Researcher: The target is GDP-mannose pyrophosphatase from Cytophagales, possibly one domain of it: MHPMNIKGEEILHKGFYTFKKLLVDYKGETLEREQIDIGRVAAALVYNTQRNTYLLVKQYRFGAGQPLQEIVAGMVDNRQNDPQQTIRKEVEEETGYRVDRLEQLMDFYPSPGASTEKVYLYYAEVSQKTAEGVGLIRSMKR

The starting minibinder is: SISRRARVLEDLKENPESFSKNTSLFALALVLKEARERDSEKAEEAAEKVYEIFISGDFDSPSGGIDFAQKAIELLEGLDS

Predicted complex (target, then binder):
């Protein structure tokens, strides 16, 4: 397999996400590839061990044009560089529960052809509510 | 435990418009967690197959998340047999 060398990049738009064009050397030619620079995401399947329910967050997603029910997730701050700390905080903020146990299930790239996004996927157990969460929570019985 | 997994599938079927590939991450996480609880090579192989279906993008309609969740639950039920 011939190596591909990234020669540079051009920022096409810089907003909440960065849209850019990579300049790639391949077999003596310069190719262009569009990319959305998103970063890293921590996500967790949250289980309430006292109520025996999974907790989902319902939020409007512009990409779908409607509300979706999703597991808890949050962006990993590059300065913190700690997906585990990120998801503990995000679970508490969204649900109002402190995390009792946390286990990483895997990490993966959901759409590597178009974006830099990497997801760190966790399983989290909660039991005692310590605050009101800010998320619209749906409980699903196990 | 089969009834619990059936409840997840039933809830997904009742609310199809609110689920997507991102919602299917719930199903992926559930399969991975269940595979670890069984702590067997067969369960881990099944979880890997579910992940491959998830990342392939085989579901691309409003019902795609339901189809993925159904396949994931069926795989888990096969491990119990």
């Amino acid at each position: 397999m011939h190596p591909m060398n990234i020669k540079g990049e051009e920022i096409l738009h810089k907003g909440f996400y960065t849209f850019k064009k990579l300049l790639v050397d391949y077999k003596g030619e310069t190719l262009e590839r569009e990319q959305i620079d998103i970063g890293r995401v921590a996500a967790a399947l949250v289980y309430n061990t006292q109520r025996n329910t999974y907790l989902l967050v319902k939020q409007y997603r512009f990409g779908a044009g409607q509300p979706l029910q999703e597991i808890v997730a949050g962006m990993v701050d590059n300065r913190q560089n700690d997906p585990q700390q990120t998801i503990r905080k995000e679970v508490e903020e969204e649900t109002g529960y402190r995390v009792d146990r946390l286990e990483q299930l895997m990490d993966f790239y959901p759409s590597p052809g178009a974006s830099t996004e990497k997801v760190y996927l966790y399983y989290a157990e909660v039991s005692q509510k310590t605050a009101e969460g800010v998320g619209l929570i749906r409980s699903m019985k196990r | 435990s089969i009834s619990r997994r059936a409840r997840v599938l039933e809830d997904l079927k009742e609310n199809p418009e609110s689920f997507s590939k991102n919602t299917s991450l719930f199903a992926l996480a559930l399969v991975l967690k269940e595979a670890r609880e069984r702590d067997s090579e067969k369960a881990e192989e099944a979880a890997e197959k579910v992940y491959e279906i998830f990342i392939s993008g085989d579901f691309d309609s409003p019902s795609g998340g339901i189809d993925f969740a159904q396949k994931a639950i069926e795989l888990l039920e096969g491990l119990d047999s």

Modeller: All structures and outcomes here are computed predictions, and real binding may differ.

Researcher: How does A6I+D11E+I55L fare against the starting design?

Modeller: It is predicted to fare better and becomes the reference, the design that new mutations build on. In the binder's first helix, E11 keeps D11's contact with target M140 but loses the salt bridge to target R138. Binder V8 and L12 now also touch M140, and this extra nonpolar packing may help. Position 6 makes no steady contact either way, and position 55, in the third helix, leaves target F108 and P110. No single mutation can take the credit.

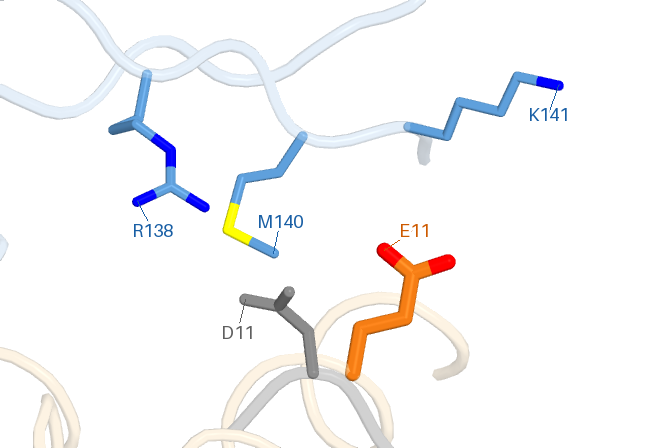
D11E beside target R138, M140 and K141, with the old side chain gray, the new one orange and the target's residues blue. Each close-up shows one of several predicted models, with close polar atoms joined by dashes; the text follows the consensus of the predictions, so the two can differ.

Researcher: Would A29Y+Y51W be a gain or a loss for binding?

Modeller: A large predicted loss, with no reliable placement of the binder. In the reference, A29 in the second helix sits against target L45 and L121, and Y51 in the third lies on target M106 and F108. Both replacements are larger, and a tyrosine ring may not fit where a methyl group does.

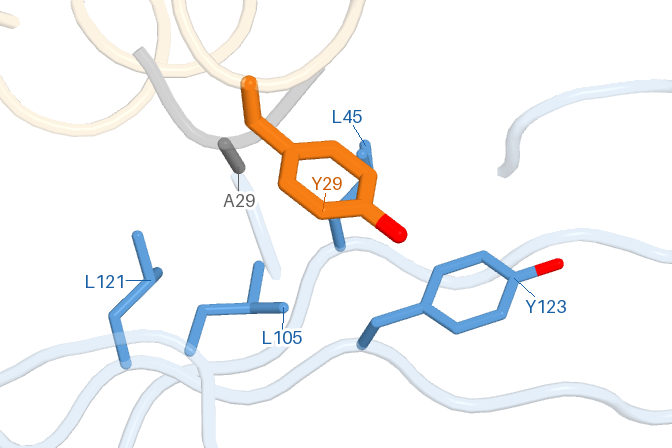
A29Y with target L45, L105, L121 and Y123.

Researcher: Is E11L+F26M beneficial, detrimental or neutral?

Modeller: Strongly detrimental in the prediction, and again the binding position is uncertain. Binder F26, in the second helix, fills a hydrophobic patch of target L45, Y54, L56 and I71, which flexible methionine may fill less well. Removing the charge of binder E11, beside target M140, could also contribute.

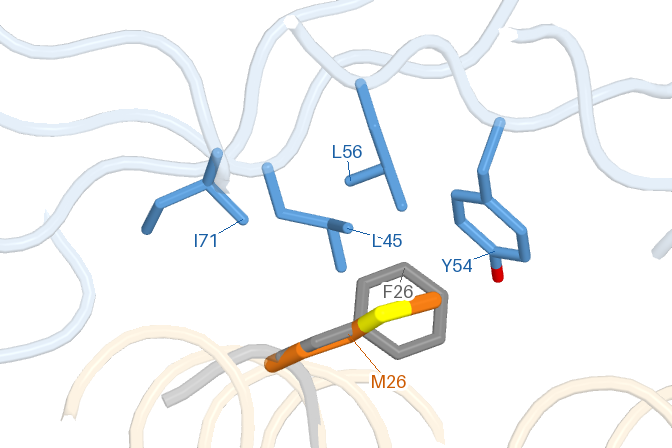
F26M with target L45, Y54, L56 and I71.

Researcher: How would you rate V8A+L30Q+L32A for affinity?

Modeller: Very negative, most likely, as no convincing complex is predicted. Binder V8 normally touches target Y54 and M140, while L30 touches Y54 and L32 covers target L105 and M106. Shrinking two side chains and making another polar probably removes too much hydrophobic surface, though the mutations need not all be harmful.

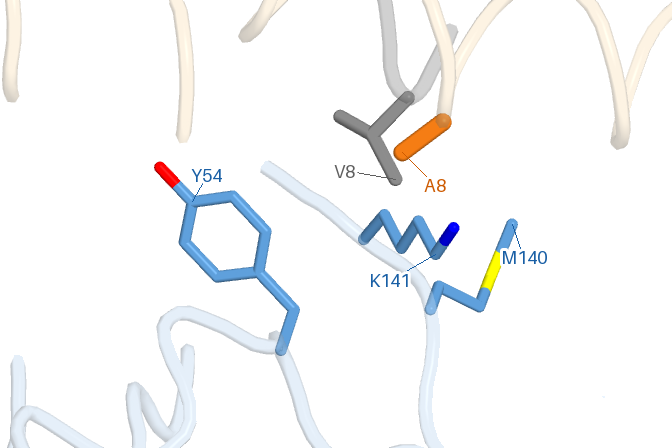
V8A with target Y54, M140 and K141.

Researcher: How does R4Q+L12M+Y51K compare with the reference?

Modeller: It is predicted to do better and is the new reference. Binder K51 keeps the contact with target M106, presumably through its hydrocarbon stem, and gives up target F108, which binder L55 now reaches. Position 12 lets go of target M140 while binder F19 settles onto it. Q4, like R4, only grazes target R142, but avoids a like charge. Which change matters most is unclear.

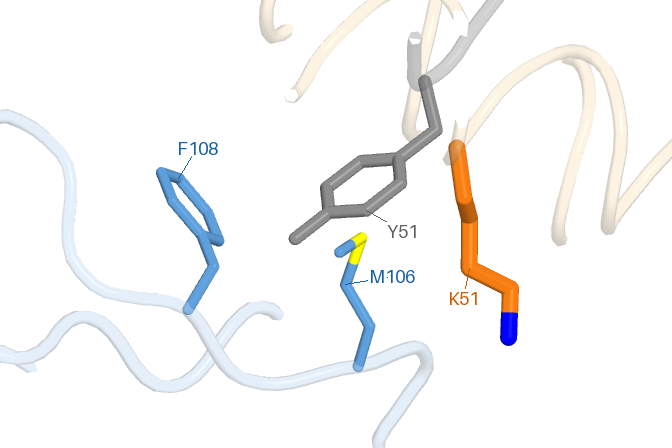
Y51K with target M106 and F108.

Researcher: Is M12P+F26Y+E34S a gain or a loss?

Modeller: A predicted loss. The binder shifts, and the salt bridge that this reference has between its E11 and target R138 breaks. Binder Y26 reaches target L56 and I71 as well as L45 and Y54, but brings a hydroxyl to a largely nonpolar patch. Binder P12 may distort the first helix, while position 34 has little contact to lose.

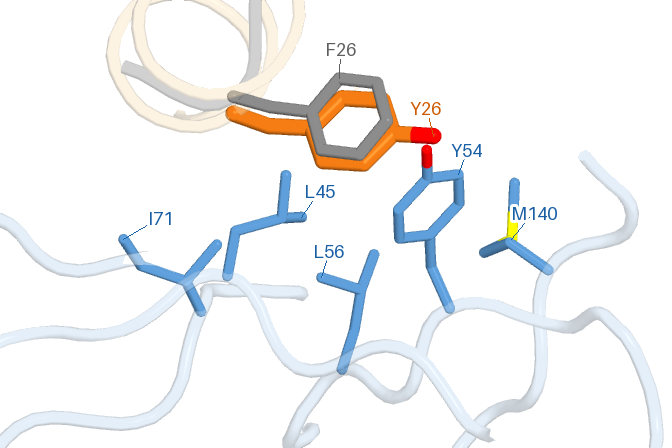
F26Y with target L45, Y54, L56, I71 and M140.

Researcher: Which label suits N22F+K33L+R36H?

Modeller: Detrimental, by the prediction. In the binder's second helix, R36 forms a salt bridge with target E103, hydrogen bonds to the backbone of Q104 and leans on L105. The shorter H36 manages only a hydrogen bond to E103, a plausible cost. Binder F22 adds packing on target L56, Q69 and E70, and L33 stays on target Y123, but binder V8 and E11 lose their hold on target M140.

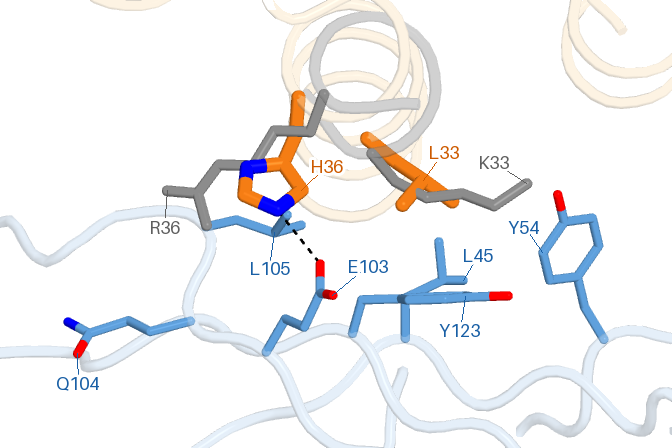
R36H and K33L with target L45, Y54, E103, Q104, L105 and Y123.

Researcher: Is K33R+E44R+F54H positive, negative or null for affinity?

Modeller: Negative, as modelled. Binder R33 stays on target Y123 and gains a salt bridge to target E125, but trades one positive neighbour, target R142, for another, R101. In the third helix, H54 still meets target F108, though it is a more polar partner than phenylalanine, which may hurt. Binder position 44 makes no lasting contact.

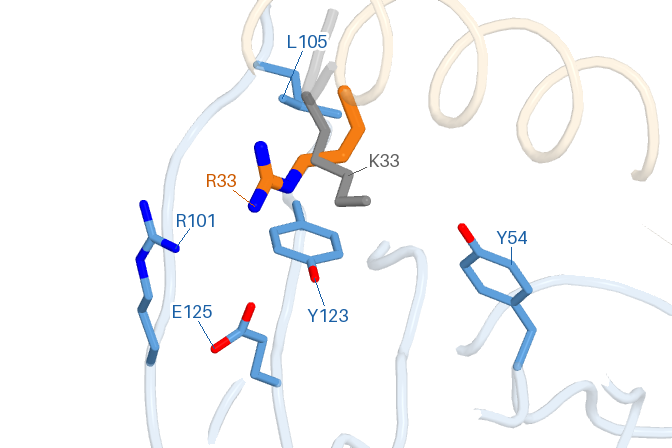
K33R with target Y54, R101, L105, Y123 and E125.

Researcher: How does R7W+E17T fare?

Modeller: About equally in the prediction, so the reference stays. Binder R7 only brushes target K141 and R142, whereas W7 rests on target M140. Binder V8 and F19 lose M140, however, so the packing seems merely exchanged. New hydrogen bonds, from the backbone of loop residue T17 to target Q66 and from binder E11 to target Q69, bring no net gain.

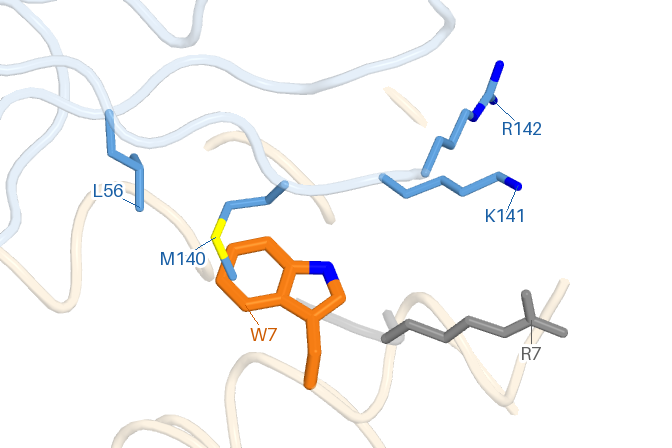
R7W with target L56, M140, K141 and R142.

Researcher: Would Q4T+L28Y+A29P be a gain or a loss?

Modeller: A loss is expected. Binder Y28 keeps target M106 but swaps L121 for L105. P29 adds L105 to alanine's contacts, yet proline lacks the amide hydrogen a helix needs and may strain the second helix. Consistent with that, binder F26 leaves target Y54 and binder L32 leaves M106. T4 makes no steady contact.

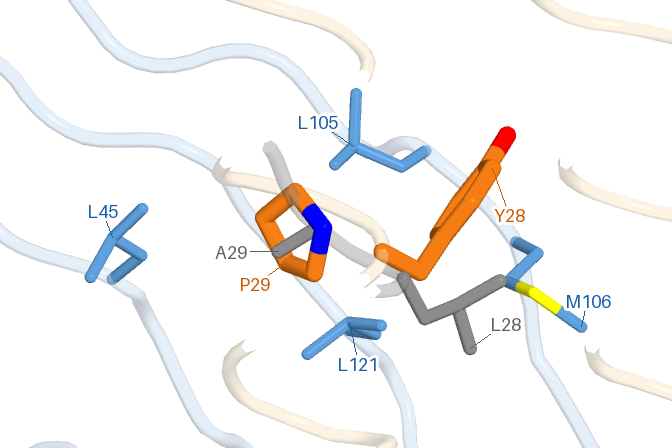
A29P and L28Y with target L45, L105, M106 and L121.

Researcher: What label does K33L+E34K get?

Modeller: Detrimental, as computed. Binder L33 keeps lysine's packing on target Y123, and position 34 loses only a faint contact with target R142. The contacts do not explain the result, although replacing an acid with lysine near that arginine could be unfavorable.

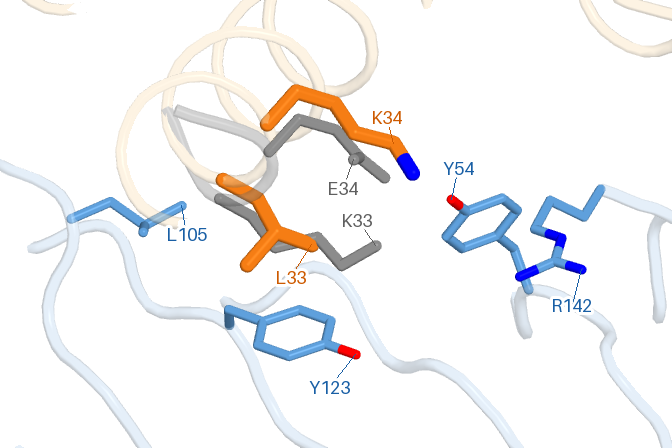
K33L and E34K with target Y54, L105, Y123 and R142.

Researcher: How does Q4E+L30I+K51R rate for affinity?

Modeller: Negative, most likely. Binder R51 only skims target L105 and M106, where K51 rests on M106. I30 still meets target Y54, but its branched side chain suits a helix less well than leucine. E4 remains marginal at target R142. Either of the first two effects may outweigh a new hydrogen bond from binder N22 to target E70.

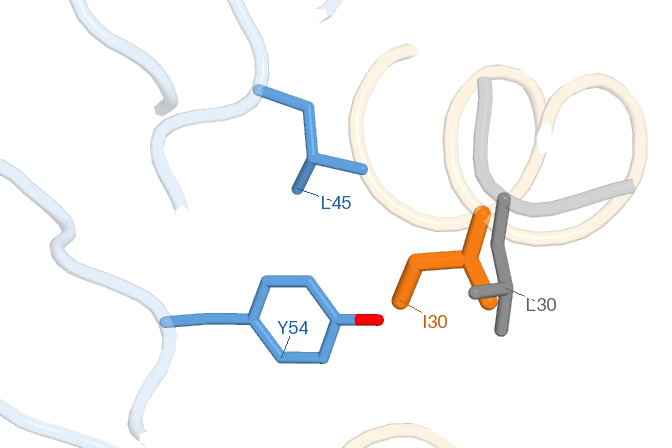
L30I with target L45 and Y54.

Researcher: How does V8A+T23I compare with the reference?

Modeller: It is predicted to fare far better and becomes the reference. Binder A8 keeps target M140 and adds a backbone-to-backbone hydrogen bond with target K141, perhaps because a smaller side chain lets the helix approach. Position 23, early in the second helix, has no steady contact before or after. Near it, binder S18 gains a hydrogen bond to target Q69, N22 gains one to the backbone of target I71, and F19 reaches target L56. Credit belongs to the pair, but the earlier failure containing V8A now looks more likely due to L30Q or L32A.

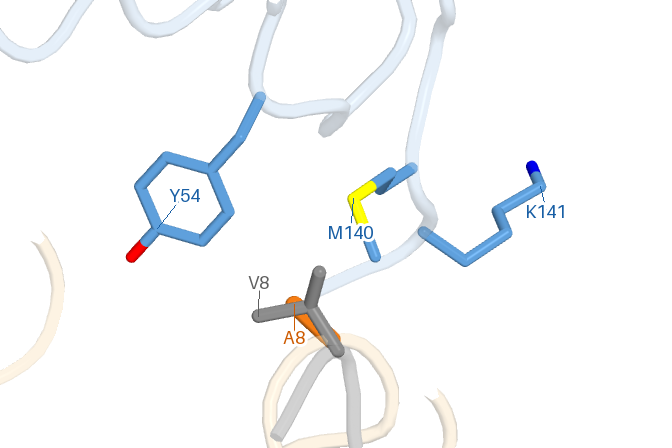
V8A with target Y54, M140 and K141.

Researcher: Is S18K+D60S a gain or a loss?

Modeller: A predicted gain, and it is carried forward as the reference. In the binder's loop, K18 loses serine's side-chain hydrogen bond to target Q69 but keeps the backbone pairing, so that pairing appears to matter more. Binder position 60, in another loop, has no steady target contact. The contacts leave the improvement unexplained.

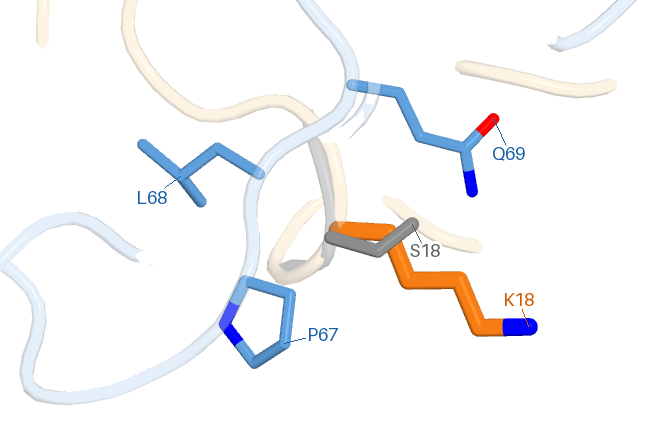
S18K with target P67, L68 and Q69.

Researcher: Is E17M+F19W+A29V beneficial, detrimental or neutral?

Modeller: Strongly detrimental in the prediction. Binder M17 loses the backbone hydrogen bond to target Q66, while W19 touches the same target residues as phenylalanine: L56, Q69 and M140. V29 adds target L105 and Y123, but this may be crowding. Tyrosine, proline and valine at binder position 29 all appear in losing designs, which suggests a tight space, though none is tested alone.

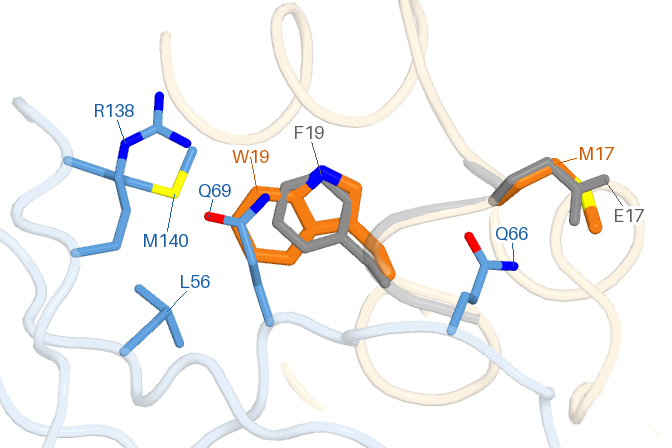
F19W and E17M with target L56, Q66, Q69, R138 and M140.

Researcher: How would you rate R7K+E11K?

Modeller: Very negative for predicted affinity. Binder K11 still touches target M140, but the charge reversal removes the salt bridge to target R138 and probably brings repulsion. K7 gives up arginine's packing on target K141, and binder N22 loses its bond to target I71. With E11L also in a losing design, an acid seems preferable at position 11.

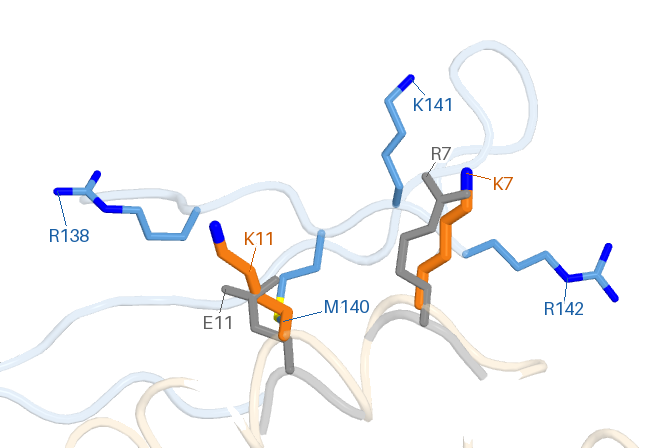
R7K and E11K with target R138, M140, K141 and R142.

Researcher: How does K33V+E37D fare?

Modeller: Far worse, as modelled. Binder V33 touches target L105 as well as Y123, and D37 no longer sits close to the like charge of target E125. Both look helpful locally, but valine and aspartate are poorer helix formers than the residues they replace. That may be why binder A8 leaves target M140 and N22 loses its bond to target I71.

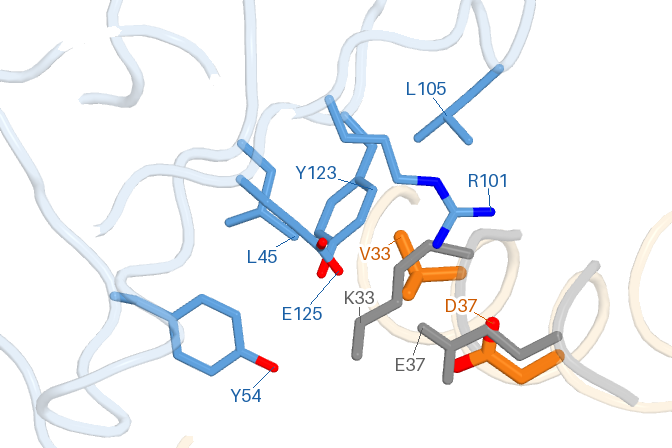
K33V and E37D with target L45, Y54, R101, L105, Y123 and E125.

Researcher: Would R7K+K18Y+K33L be a gain or a loss?

Modeller: A large predicted loss. Binder Y18 trades the backbone pairing with target Q69 for packing on L56, Q69 and M140. It seems to displace binder F19, which loses L56 and Q69. K7 comes away from target K141, and binder E11 loses its salt bridge to target R138. L33 stays on target Y123.

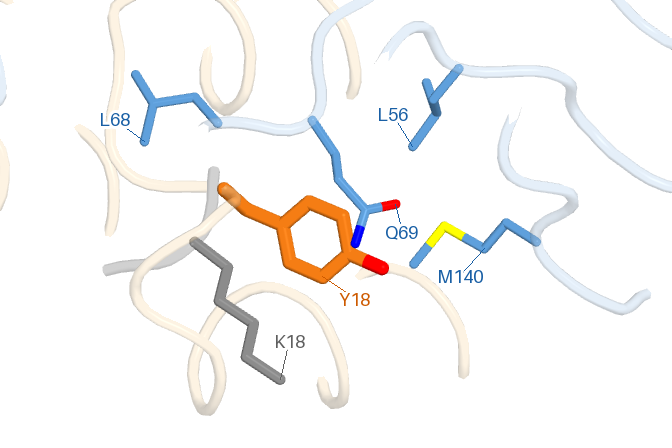
K18Y with target L56, L68, Q69 and M140.

Researcher: Which label fits L25K+R36A?

Modeller: Strongly detrimental, by the prediction. Binder K25 still lies against target I71 and F108, but puts a charge on nonpolar surface. A36 loses the salt bridge to target E103, the hydrogen bond to Q104 and the packing on L105. Binder K33 picks up E103, apparently without making up the difference.

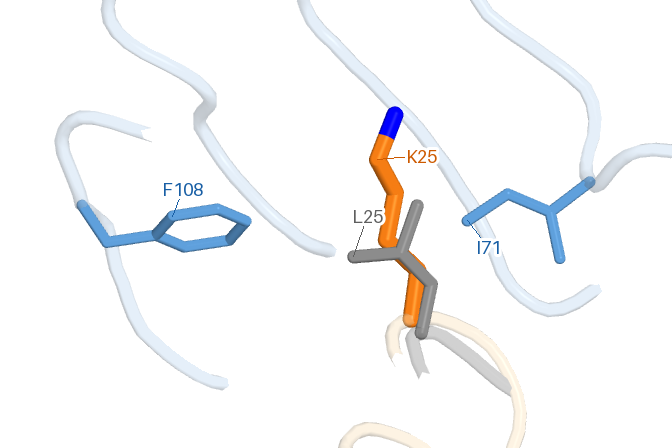
L25K with target I71 and F108.

Researcher: Which design is best overall?

Modeller: The one carrying R4Q+A6I+V8A+D11E+L12M+S18K+T23I+Y51K+I55L+D60S. It is predicted to bind far better than the start, with a confidently modelled interface: SISQRIRALEEMKENPEKFSKNISLFALALVLKEARERDSEKAEEAAEKVKEIFLSGDFSSPSGGIDFAQKAIELLEGLDS

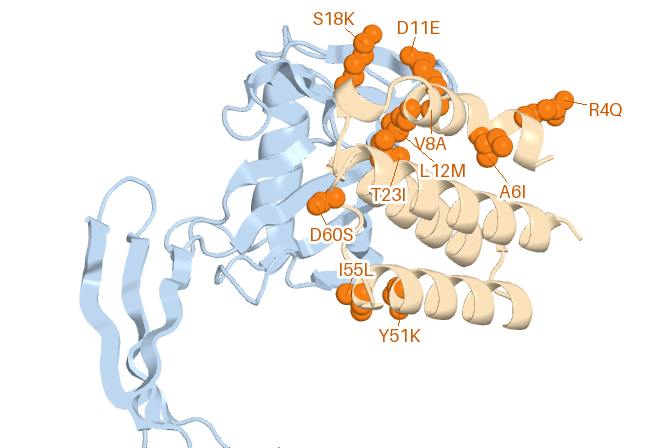
The final complex, with the target pale blue, the binder pale orange and side chains that differ from the start as orange spheres.

Researcher: What does this target want from a binder?

Modeller: The predictions favor a hydrophobic helix face laid across the target's strands. Binder L25, F26, L28, a small A29 and L32 cover target L45, Y54, I71, L105, M106, F108 and L121, with K51, F54 and L55 supporting them at M106 and F108. At the edge, they favor binder K33 on target Y123 and a long, positive R36 reaching target E103 and the Q104 backbone.

In the first helix, they favor a small A8 beside target M140 and an acidic E11 facing target R138. The following loop offers backbone hydrogen bonds from positions 17 and 18 to target Q66 and Q69, with binder F19 on target L56 and M140, and N22 bonded to the I71 backbone.

They disfavor charged or polar replacements on the hydrophobic face, bulk at position 29, an aromatic ring at 18, a positive charge at 11, a shorter residue at 36 and poor helix formers in the second helix. Since mutations always change together here, each preference is an inference, and extra contacts alone often fail to improve predicted binding.